Interviewer: The target is a FeoA-like domain protein from Planctomycetales, and the binder an antibody Fv, numbered sequentially along each chain.

Target: MVTQSRHFADLPPANPVLLTDVSAGVMARVTEIAGHCEDALRLKALGVCSGRTVQVAAAGDPLIVRVAGARVGVSARLAQQVSVVPQLAPPAAAR

Starting Fv: VH: QVQLKQSGPGLVQPSQSLSITCTVSGFSLTGSAVHWVRQSPGKGLEWLGVIWDDGSATYNTPFTSRLSINKDNSKSQVFFKMNSLQSNDTAIYYCARTTADIGLEFDYWGQGTLVTVSA VL: DILLTQSPVILSVSPGERVSFSCRASQSVYGYLHWYQQRTNGSPRLLIKYATELVDGIPSRFSGSGSGTDFTLSINSVESEDIADYYCQQTLFIIKTFGAGTKLELK

Predicted starting complex, target first:
């Protein structure tokens, strides 16, 4: 598990949610990746790691996310390891 | 101008199937999702499912075994079918769209189809 | 599923009064909350999107505020055509949920 801050200076994340539960169109910041280091390495290779902003492009299995300018498929099993904090509202730029 | 016009039967016998067609105009089904919502005295507004711009569908958990949503993009039609209706399925059924594949607000709604399941 | 609790169930007002409708979510939905009006025999009509954005064509007497779990729809001076049911909806999660509604009626 990787954080952006030291333990004593961290602000607690506000009610993180599973990436797999989030509607298409939502922008969110990855806060935690649970499970084995192999899964974490697989997700990191796809660009999904703590502190990264992702956008759900398509819900389902695989979940399609936009991350670092690319659209990538994440299996539902792997996506269930990923906790995120949604941004307050989606940006209008995609419209 | 965006419109969603609904068809379908008003009276359905128990255990029969419900079919509603939502015909859209003023936008393309290849660029928008269409959601289905019903409204009943017992459960209020209840989200049933969605057909996505790519033709795949997602259903609310209680309906996965008996609900099917399909579409024909060239005819601008969305087809809602629900099997095994019972009296508690009596409701007004709506189709509604979101703007583009990432819009989340339901900005235009059909006129609704009252479905009564006889006792 | 996210429970949206609307209060009160009924608001009884006179024309010209300011009214507020409450919607509280069982967990944070951030800004992914929308408000709808439904007149008798009508379909829902979108009023406010993303908690605070007034929809084009909706009178400016309507406004929305809040984020997270606590949301408010306000009408700053009620008119007779505002008599309707009002619903909140969250769309953060794939399974969409609606509140049970608040009825606005005329005294």
């Amino acid at each position: 598990m990787v954080t952006q801050s030291r333990h004593f200076a961290d602000l607690p994340p506000a009610n993180p949610v599973l990436l797999t539960d989030v509607s298409a169109g939502v922008m969110a910041r990855v806060t935690e990746i649970a499970g084995h280091c192999e899964d974490a390495l697989r997700l990191k290779a796809l660009g999904v790691c703590s502190g990264r902003t992702v956008q759900v492009a398509a819900a389902g299995d695989p979940l399609i996310v936009r991350v670092a300018g690319a659209r990538v498929g994440v299996s539902a099993r792997l996506a269930q390891q990923v906790s995120v904090v949604p941004q307050l509202a989606p940006p209008a730029a995609a419209r | 101008q965006v419109q969603l016009k609904q068809s379908g039967p008003g009276l359905v016998q128990p255990s029969q199937s419900l079919s509603i067609t939502c015909t859209v105009s003023g936008f393309s089904l290849t660029g928008s999702a269409v959601h289905w919502v019903r409204q009943s005295p017992g459960k209020g507004l209840e989200w049933l499912g969605v057909i996505w711009d790519d033709g795949s569908a997602t259903y609310n958990t209680p309906f996965t075994s008996r609900l099917s949503i399909n579409k024909d993009n060239s005819k601008s039609q969305v087809f809602f079918k629900m099997n095994s209706l019972q009296s508690n399925d009596t409701a007004i059924y709506y189709c509604a769209r979101t703007t583009a594949d990432i819009g989340l607000e339901f900005d235009y709604w059909g006129q609704g189809t009252l479905v009564t399941v006889s006792a | 599923d996210i429970l949206l609790t609307q209060s009160p169930v009924i608001l009884s007002v006179s024309p010209g009064e300011r009214v507020s409708f409450s919607c509280r979510a069982s967990q944070s939905v951030y800004g992914y909350l929308h408000w709808y009006q439904q007149r008798t025999n009508g379909s829902p009509r979108l009023l406010i999107k993303y908690a605070t954005e007034l929809v084009d064509g909706i009178p400016s007497r309507f406004s929305g505020s809040g984020s997270g779990t606590d949301f408010t729809l306000s009408i700053n001076s009620v008119e007779s055509e505002d008599i309707a049911d009002y619903y909140c909806q969250q769309t953060l999660f794939i399974i969409k949920t609606f509140g049970a509604g608040t009825k606005l009626e005329l005294k």

What is the site like?

Designer: It combines strands, loops and a short helical turn, with small hydrophobic side chains and exposed backbone. Every structure and binding effect here is a computational prediction, not a measurement.

Interviewer: Will the target be bound less tightly after light-chain F93L and I94T?

Designer: No, about equally tightly in the prediction, so the parent sequence stays. In CDR-L3, L93 loses target V17, while T94 trades side-chain packing for hydrogen bonds to target V22 and S23, which may compensate. The backbone bond to target D21 survives.

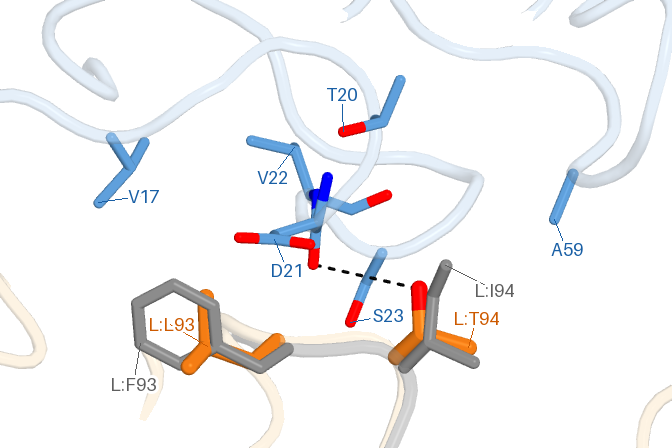
Light-chain F93L and I94T near target V17 and D21, with old side chains gray, new ones orange and target residues blue. Throughout, dashed lines are the polar contacts of just the one model drawn; the discussion ignores those that don't recur across predictions.

Interviewer: Do light-chain Y32F and K49Q compromise binding relative to the parent sequence?

Designer: No, they're a predicted improvement and carry forward. In CDR-L1, F32 loses tyrosine's hydrogen bond to target Q87 but still packs against target V26 and L88. Framework Q49 removes a positive charge near target R95, plausibly easing repulsion. Either could be responsible.

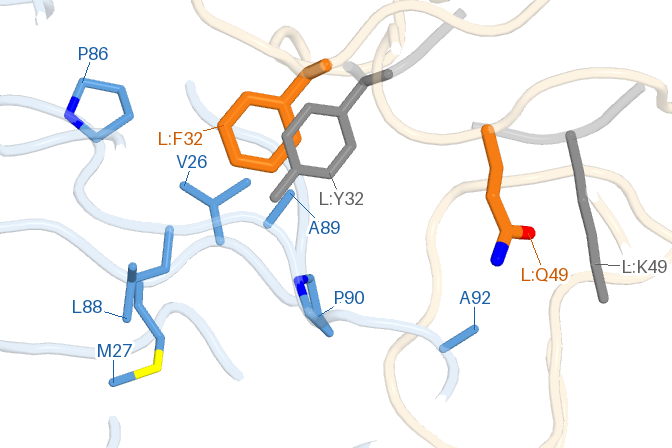
Light-chain Y32F and K49Q with target V26 and L88.

Interviewer: Should the variant with light-chain S28G and L92S bind worse?

Designer: Yes, far worse by prediction, with no reliable placement. S28 only grazed target A14, whereas L92 lay against target V26 and P86. Serine probably cannot fill that hydrophobic space, though glycine may also loosen CDR-L1.

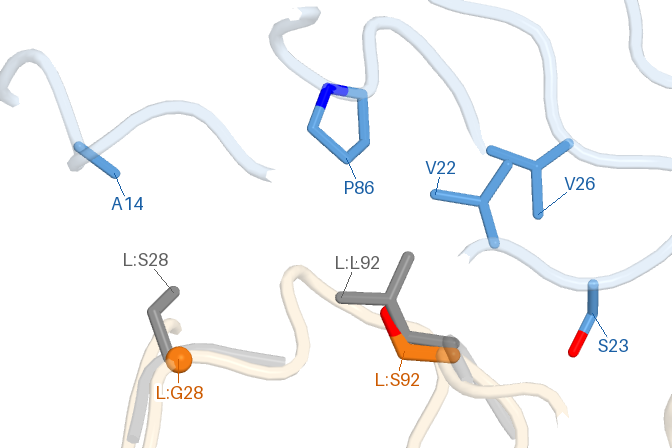
Light-chain L92S and S28G overlaid on the parent pose, near target A14, V26 and P86.

Interviewer: Will binding weaken after heavy-chain G103Q and light-chain Y30N?

Designer: Yes, sharply in the model, and the pose becomes uncertain. Y30 covered target A14, V85 and P86 and hydrogen-bonded to target N15's backbone, a span asparagine probably cannot match. G103 had no lasting contact, but replacing it could distort CDR-H3.

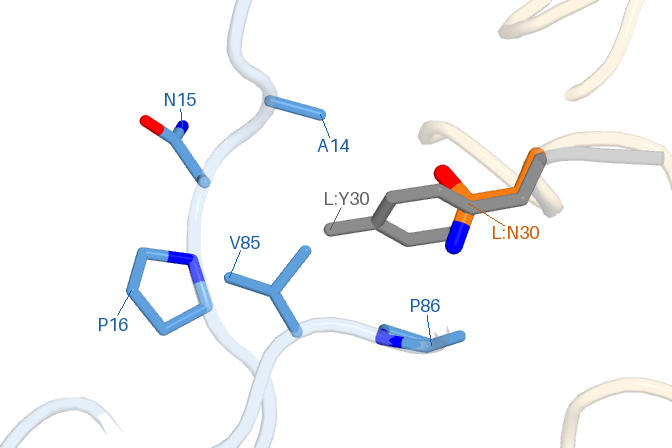
Light-chain Y30N overlaid on the parent pose, near target A14, N15 and P86.

Interviewer: Do heavy-chain W52Y and light-chain I94K compromise binding?

Designer: No, predicted binding improves, and both are kept. In CDR-H2, Y52 touches target A24 as tryptophan did. K94 keeps the backbone pairing with target D21 and adds a hydrogen bond to target T20's backbone. Lysine may suit this polar turn, though its contribution isn't isolated.

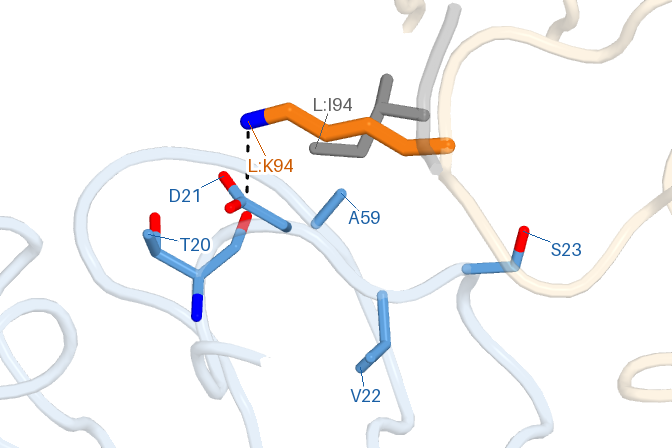
Light-chain I94K beside target T20 and D21.

Interviewer: Should the heavy-chain A33F and D101I variant bind worse?

Designer: No, it should bind better, and becomes the parent sequence. In CDR-H1, F33 reaches target A24, which alanine didn't, while I101 only brushes the target. Heavy-chain Y52 now packs against target A58 and A59, and heavy-chain T58 hydrogen-bonds to the latter's backbone. The heavy chain seems better seated.

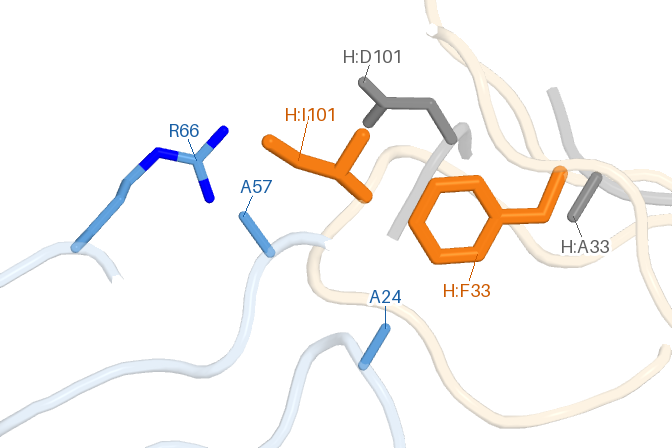
Heavy-chain A33F and D101I with target A24, A57 and R66.

Interviewer: Will the target be held less tightly after light-chain Y30V, G31T and K94V?

Designer: Yes, the prediction is weaker. V30 loses tyrosine's packing and its bond to target N15, while V94 touches target V22 but loses the bond to target T20. T31, like glycine, merely skims target L88. The valines' shorter, nonpolar side chains may be the cost.

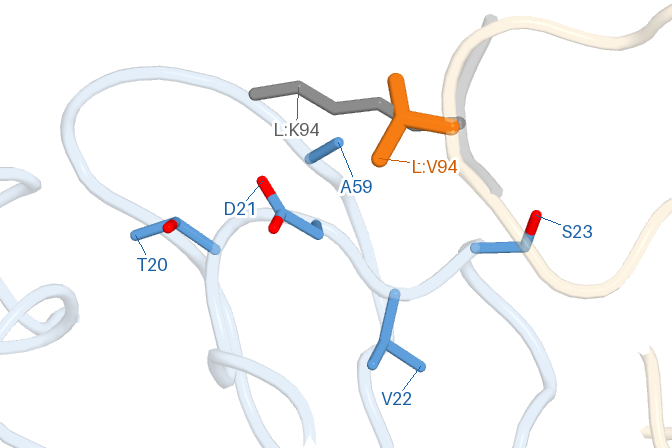
Light-chain K94V near target T20, D21 and V22.

Interviewer: Do heavy-chain Y52F and D54G, with light-chain F32N, compromise binding?

Designer: Yes, severely, as modelled. N32 abandons the hydrophobic patch of target V26, P86 and L88, a likely cause. F52 keeps its packing, but G54 loses faint contact with target A58 and R71, and heavy-chain T58's hydrogen bond disappears.

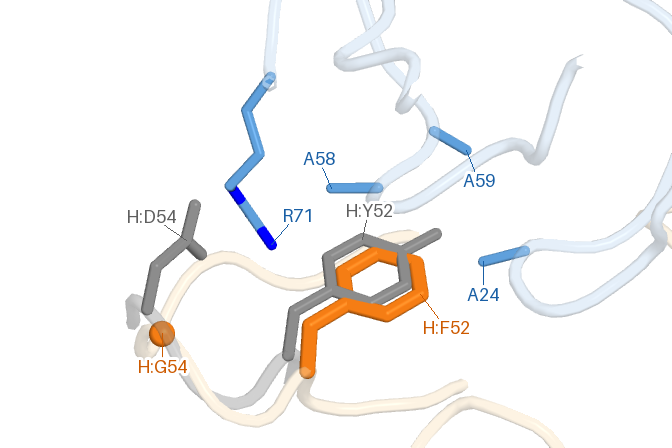
Heavy-chain Y52F and D54G near target A58, A59 and R71.

Interviewer: Should the light-chain L92Q and K94L variant bind worse?

Designer: Yes, it's predicted to be far worse, without a dependable pose. Glutamine brings a polar amide to where leucine met target V26 and P86, and L94's side chain cannot hydrogen-bond to target T20. Isoleucine was tolerated at 94, so I suspect 92 more.

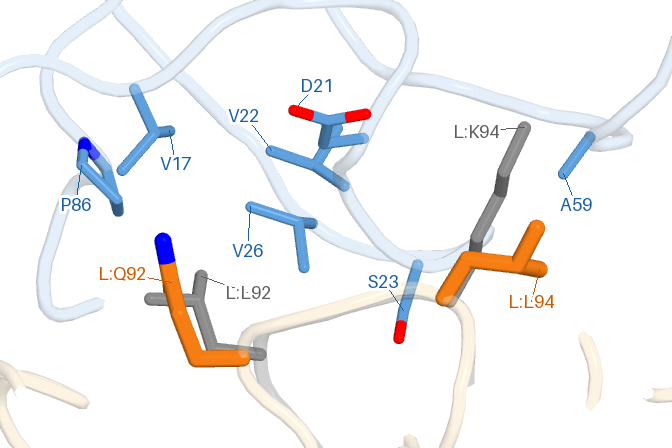
Light-chain L92Q and K94L overlaid on the parent pose, near target D21, V26 and P86.

Interviewer: Will binding weaken after heavy-chain G31S with light-chain G31L and K96L?

Designer: No, it's predicted to tighten, and all are retained. Light-chain L31 packs against target L11 and L88, where glycine offered little. L96 gives up a hydrogen bond to target S23, perhaps sparing the cost of burying a charge. Heavy-chain S31 makes no stable contact.

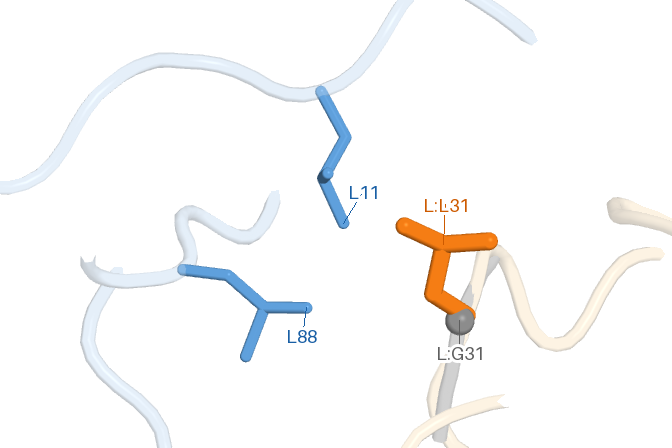
Light-chain G31L with target L11 and L88.

Interviewer: Do light-chain L31A and E53T compromise binding?

Designer: No, the prediction roughly matches the parent sequence, which stays. A31 keeps target L88 but loses target L11, and in CDR-L2, T53 loses target P91. Those lost contacts appear dispensable, which cautions against crediting L31 alone for the previous gain.

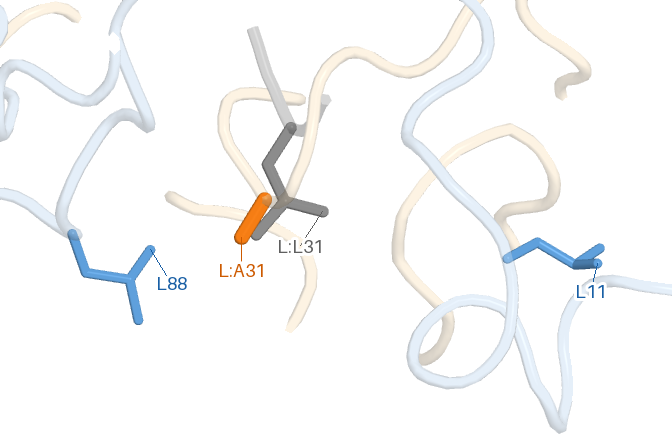
Light-chain L31A with target L11 and L88.

Interviewer: Should the variant with heavy-chain D53N and light-chain Y30R bind worse?

Designer: Yes, far worse in the prediction, with no trustworthy placement. D53 had no persistent contact, whereas Y30 lay against target L11, A14 and P86. Charged, flexible arginine is probably a poor substitute for a ring on that nonpolar surface.

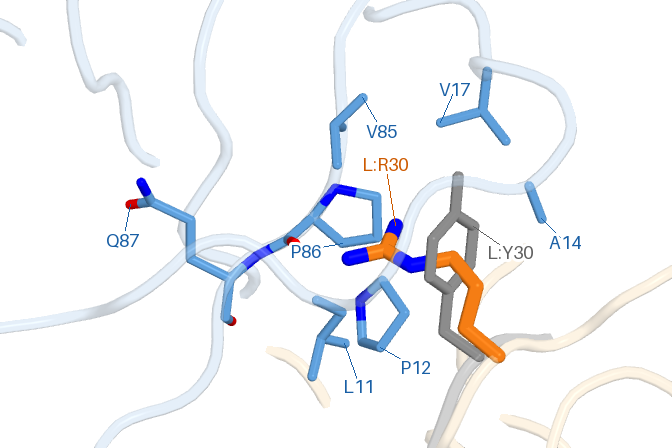
Light-chain Y30R overlaid on the parent pose, near target L11, A14 and P86.

Interviewer: Will the target be bound less tightly after heavy-chain F33L with light-chain F32Y and L92F?

Designer: Yes, less tightly as computed. F92 adds target V17 and V22, but L33 loses target A24 and Y32 loses target L11 and P86. The pose moves, breaking heavy-chain D54's salt bridge to target R71 and CDR-H3's contacts with target Q55 and V26. Extra light-chain bulk may displace the heavy chain.

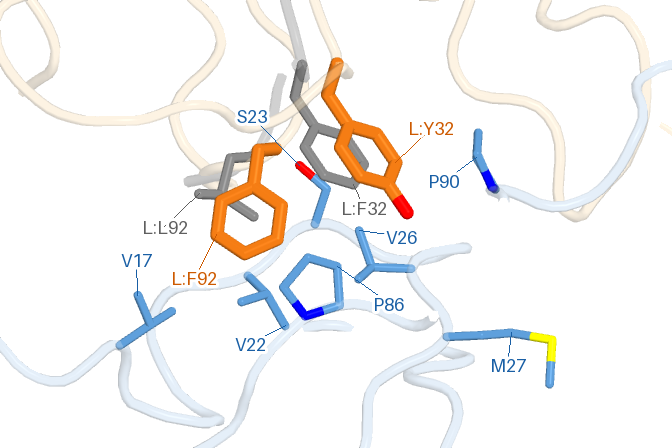
Light-chain L92F and F32Y near target V17, V22, V26 and P86.

Interviewer: Do heavy-chain Y52F and light-chain K94R compromise binding?

Designer: Yes, predicted binding falls. R94 keeps its bonds to target T20 and D21 but loses target S23 and A59. F52 lacks the hydroxyl that bonded to target A59's backbone, and heavy-chain T58's bond there goes too, suggesting a loosened grip on that loop.

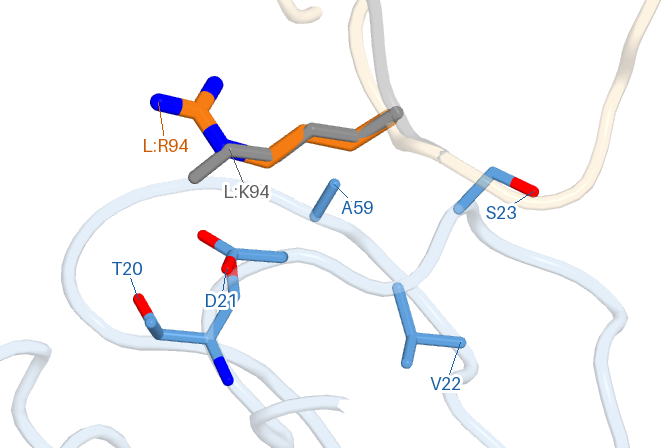
Light-chain K94R near target T20, D21 and A59.

Interviewer: Should the heavy-chain Y52F and A100R variant bind worse?

Designer: Yes, it's expected to. F52 keeps its packing but again loses the bond to target A59. R100 finds no stable partner where alanine grazed target G25, and a new salt bridge from light-chain E53 to target R6 doesn't compensate. The hydroxyl probably matters, though Y52F never appears alone.

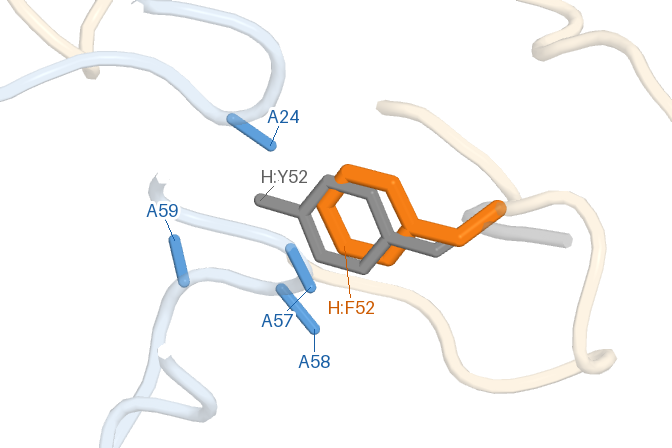
Heavy-chain Y52F near target A24, A58 and A59.

Interviewer: Which design is best overall?

Designer: The one with heavy-chain G31S, A33F, W52Y and D101I, plus light-chain G31L, Y32F, K49Q, I94K and K96L. It's predicted to bind far better than the start, with a confidently modelled interface.

Final Fv: VH: QVQLKQSGPGLVQPSQSLSITCTVSGFSLTSSFVHWVRQSPGKGLEWLGVIYDDGSATYNTPFTSRLSINKDNSKSQVFFKMNSLQSNDTAIYYCARTTAIIGLEFDYWGQGTLVTVSA VL: DILLTQSPVILSVSPGERVSFSCRASQSVYLFLHWYQQRTNGSPRLLIQYATELVDGIPSRFSGSGSGTDFTLSINSVESEDIADYYCQQTLFKILTFGAGTKLELK

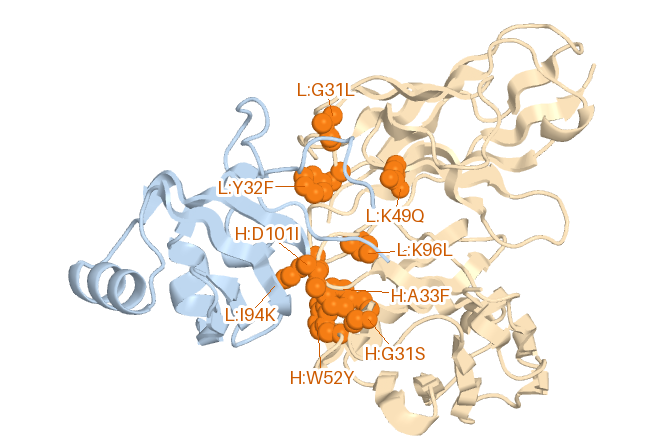
The whole final complex, target pale blue and binder pale orange, with mutated side chains as orange spheres.

Interviewer: What does this target want from a binder?

Designer: The predictions favor light-chain Y30, F32 and L92 covering the hydrophobic surface around target L11, V26 and P86. CDR-L3's backbone bonds to target D21 and S23, with light-chain K94 reaching target T20. On the heavy chain, they favor aromatic F33 against target A24 and hydroxyl-bearing Y52 at target A59, with D54 pairing with target R71.

Light-chain 31, 53 and 93 look more forgiving. Since mutations came in groups, these warnings are inferences: avoid replacing light-chain Y30 or F32 with small or charged residues, making light-chain 92 polar or bulkier, removing heavy-chain Y52's hydroxyl, or restoring a positive charge at light-chain 49.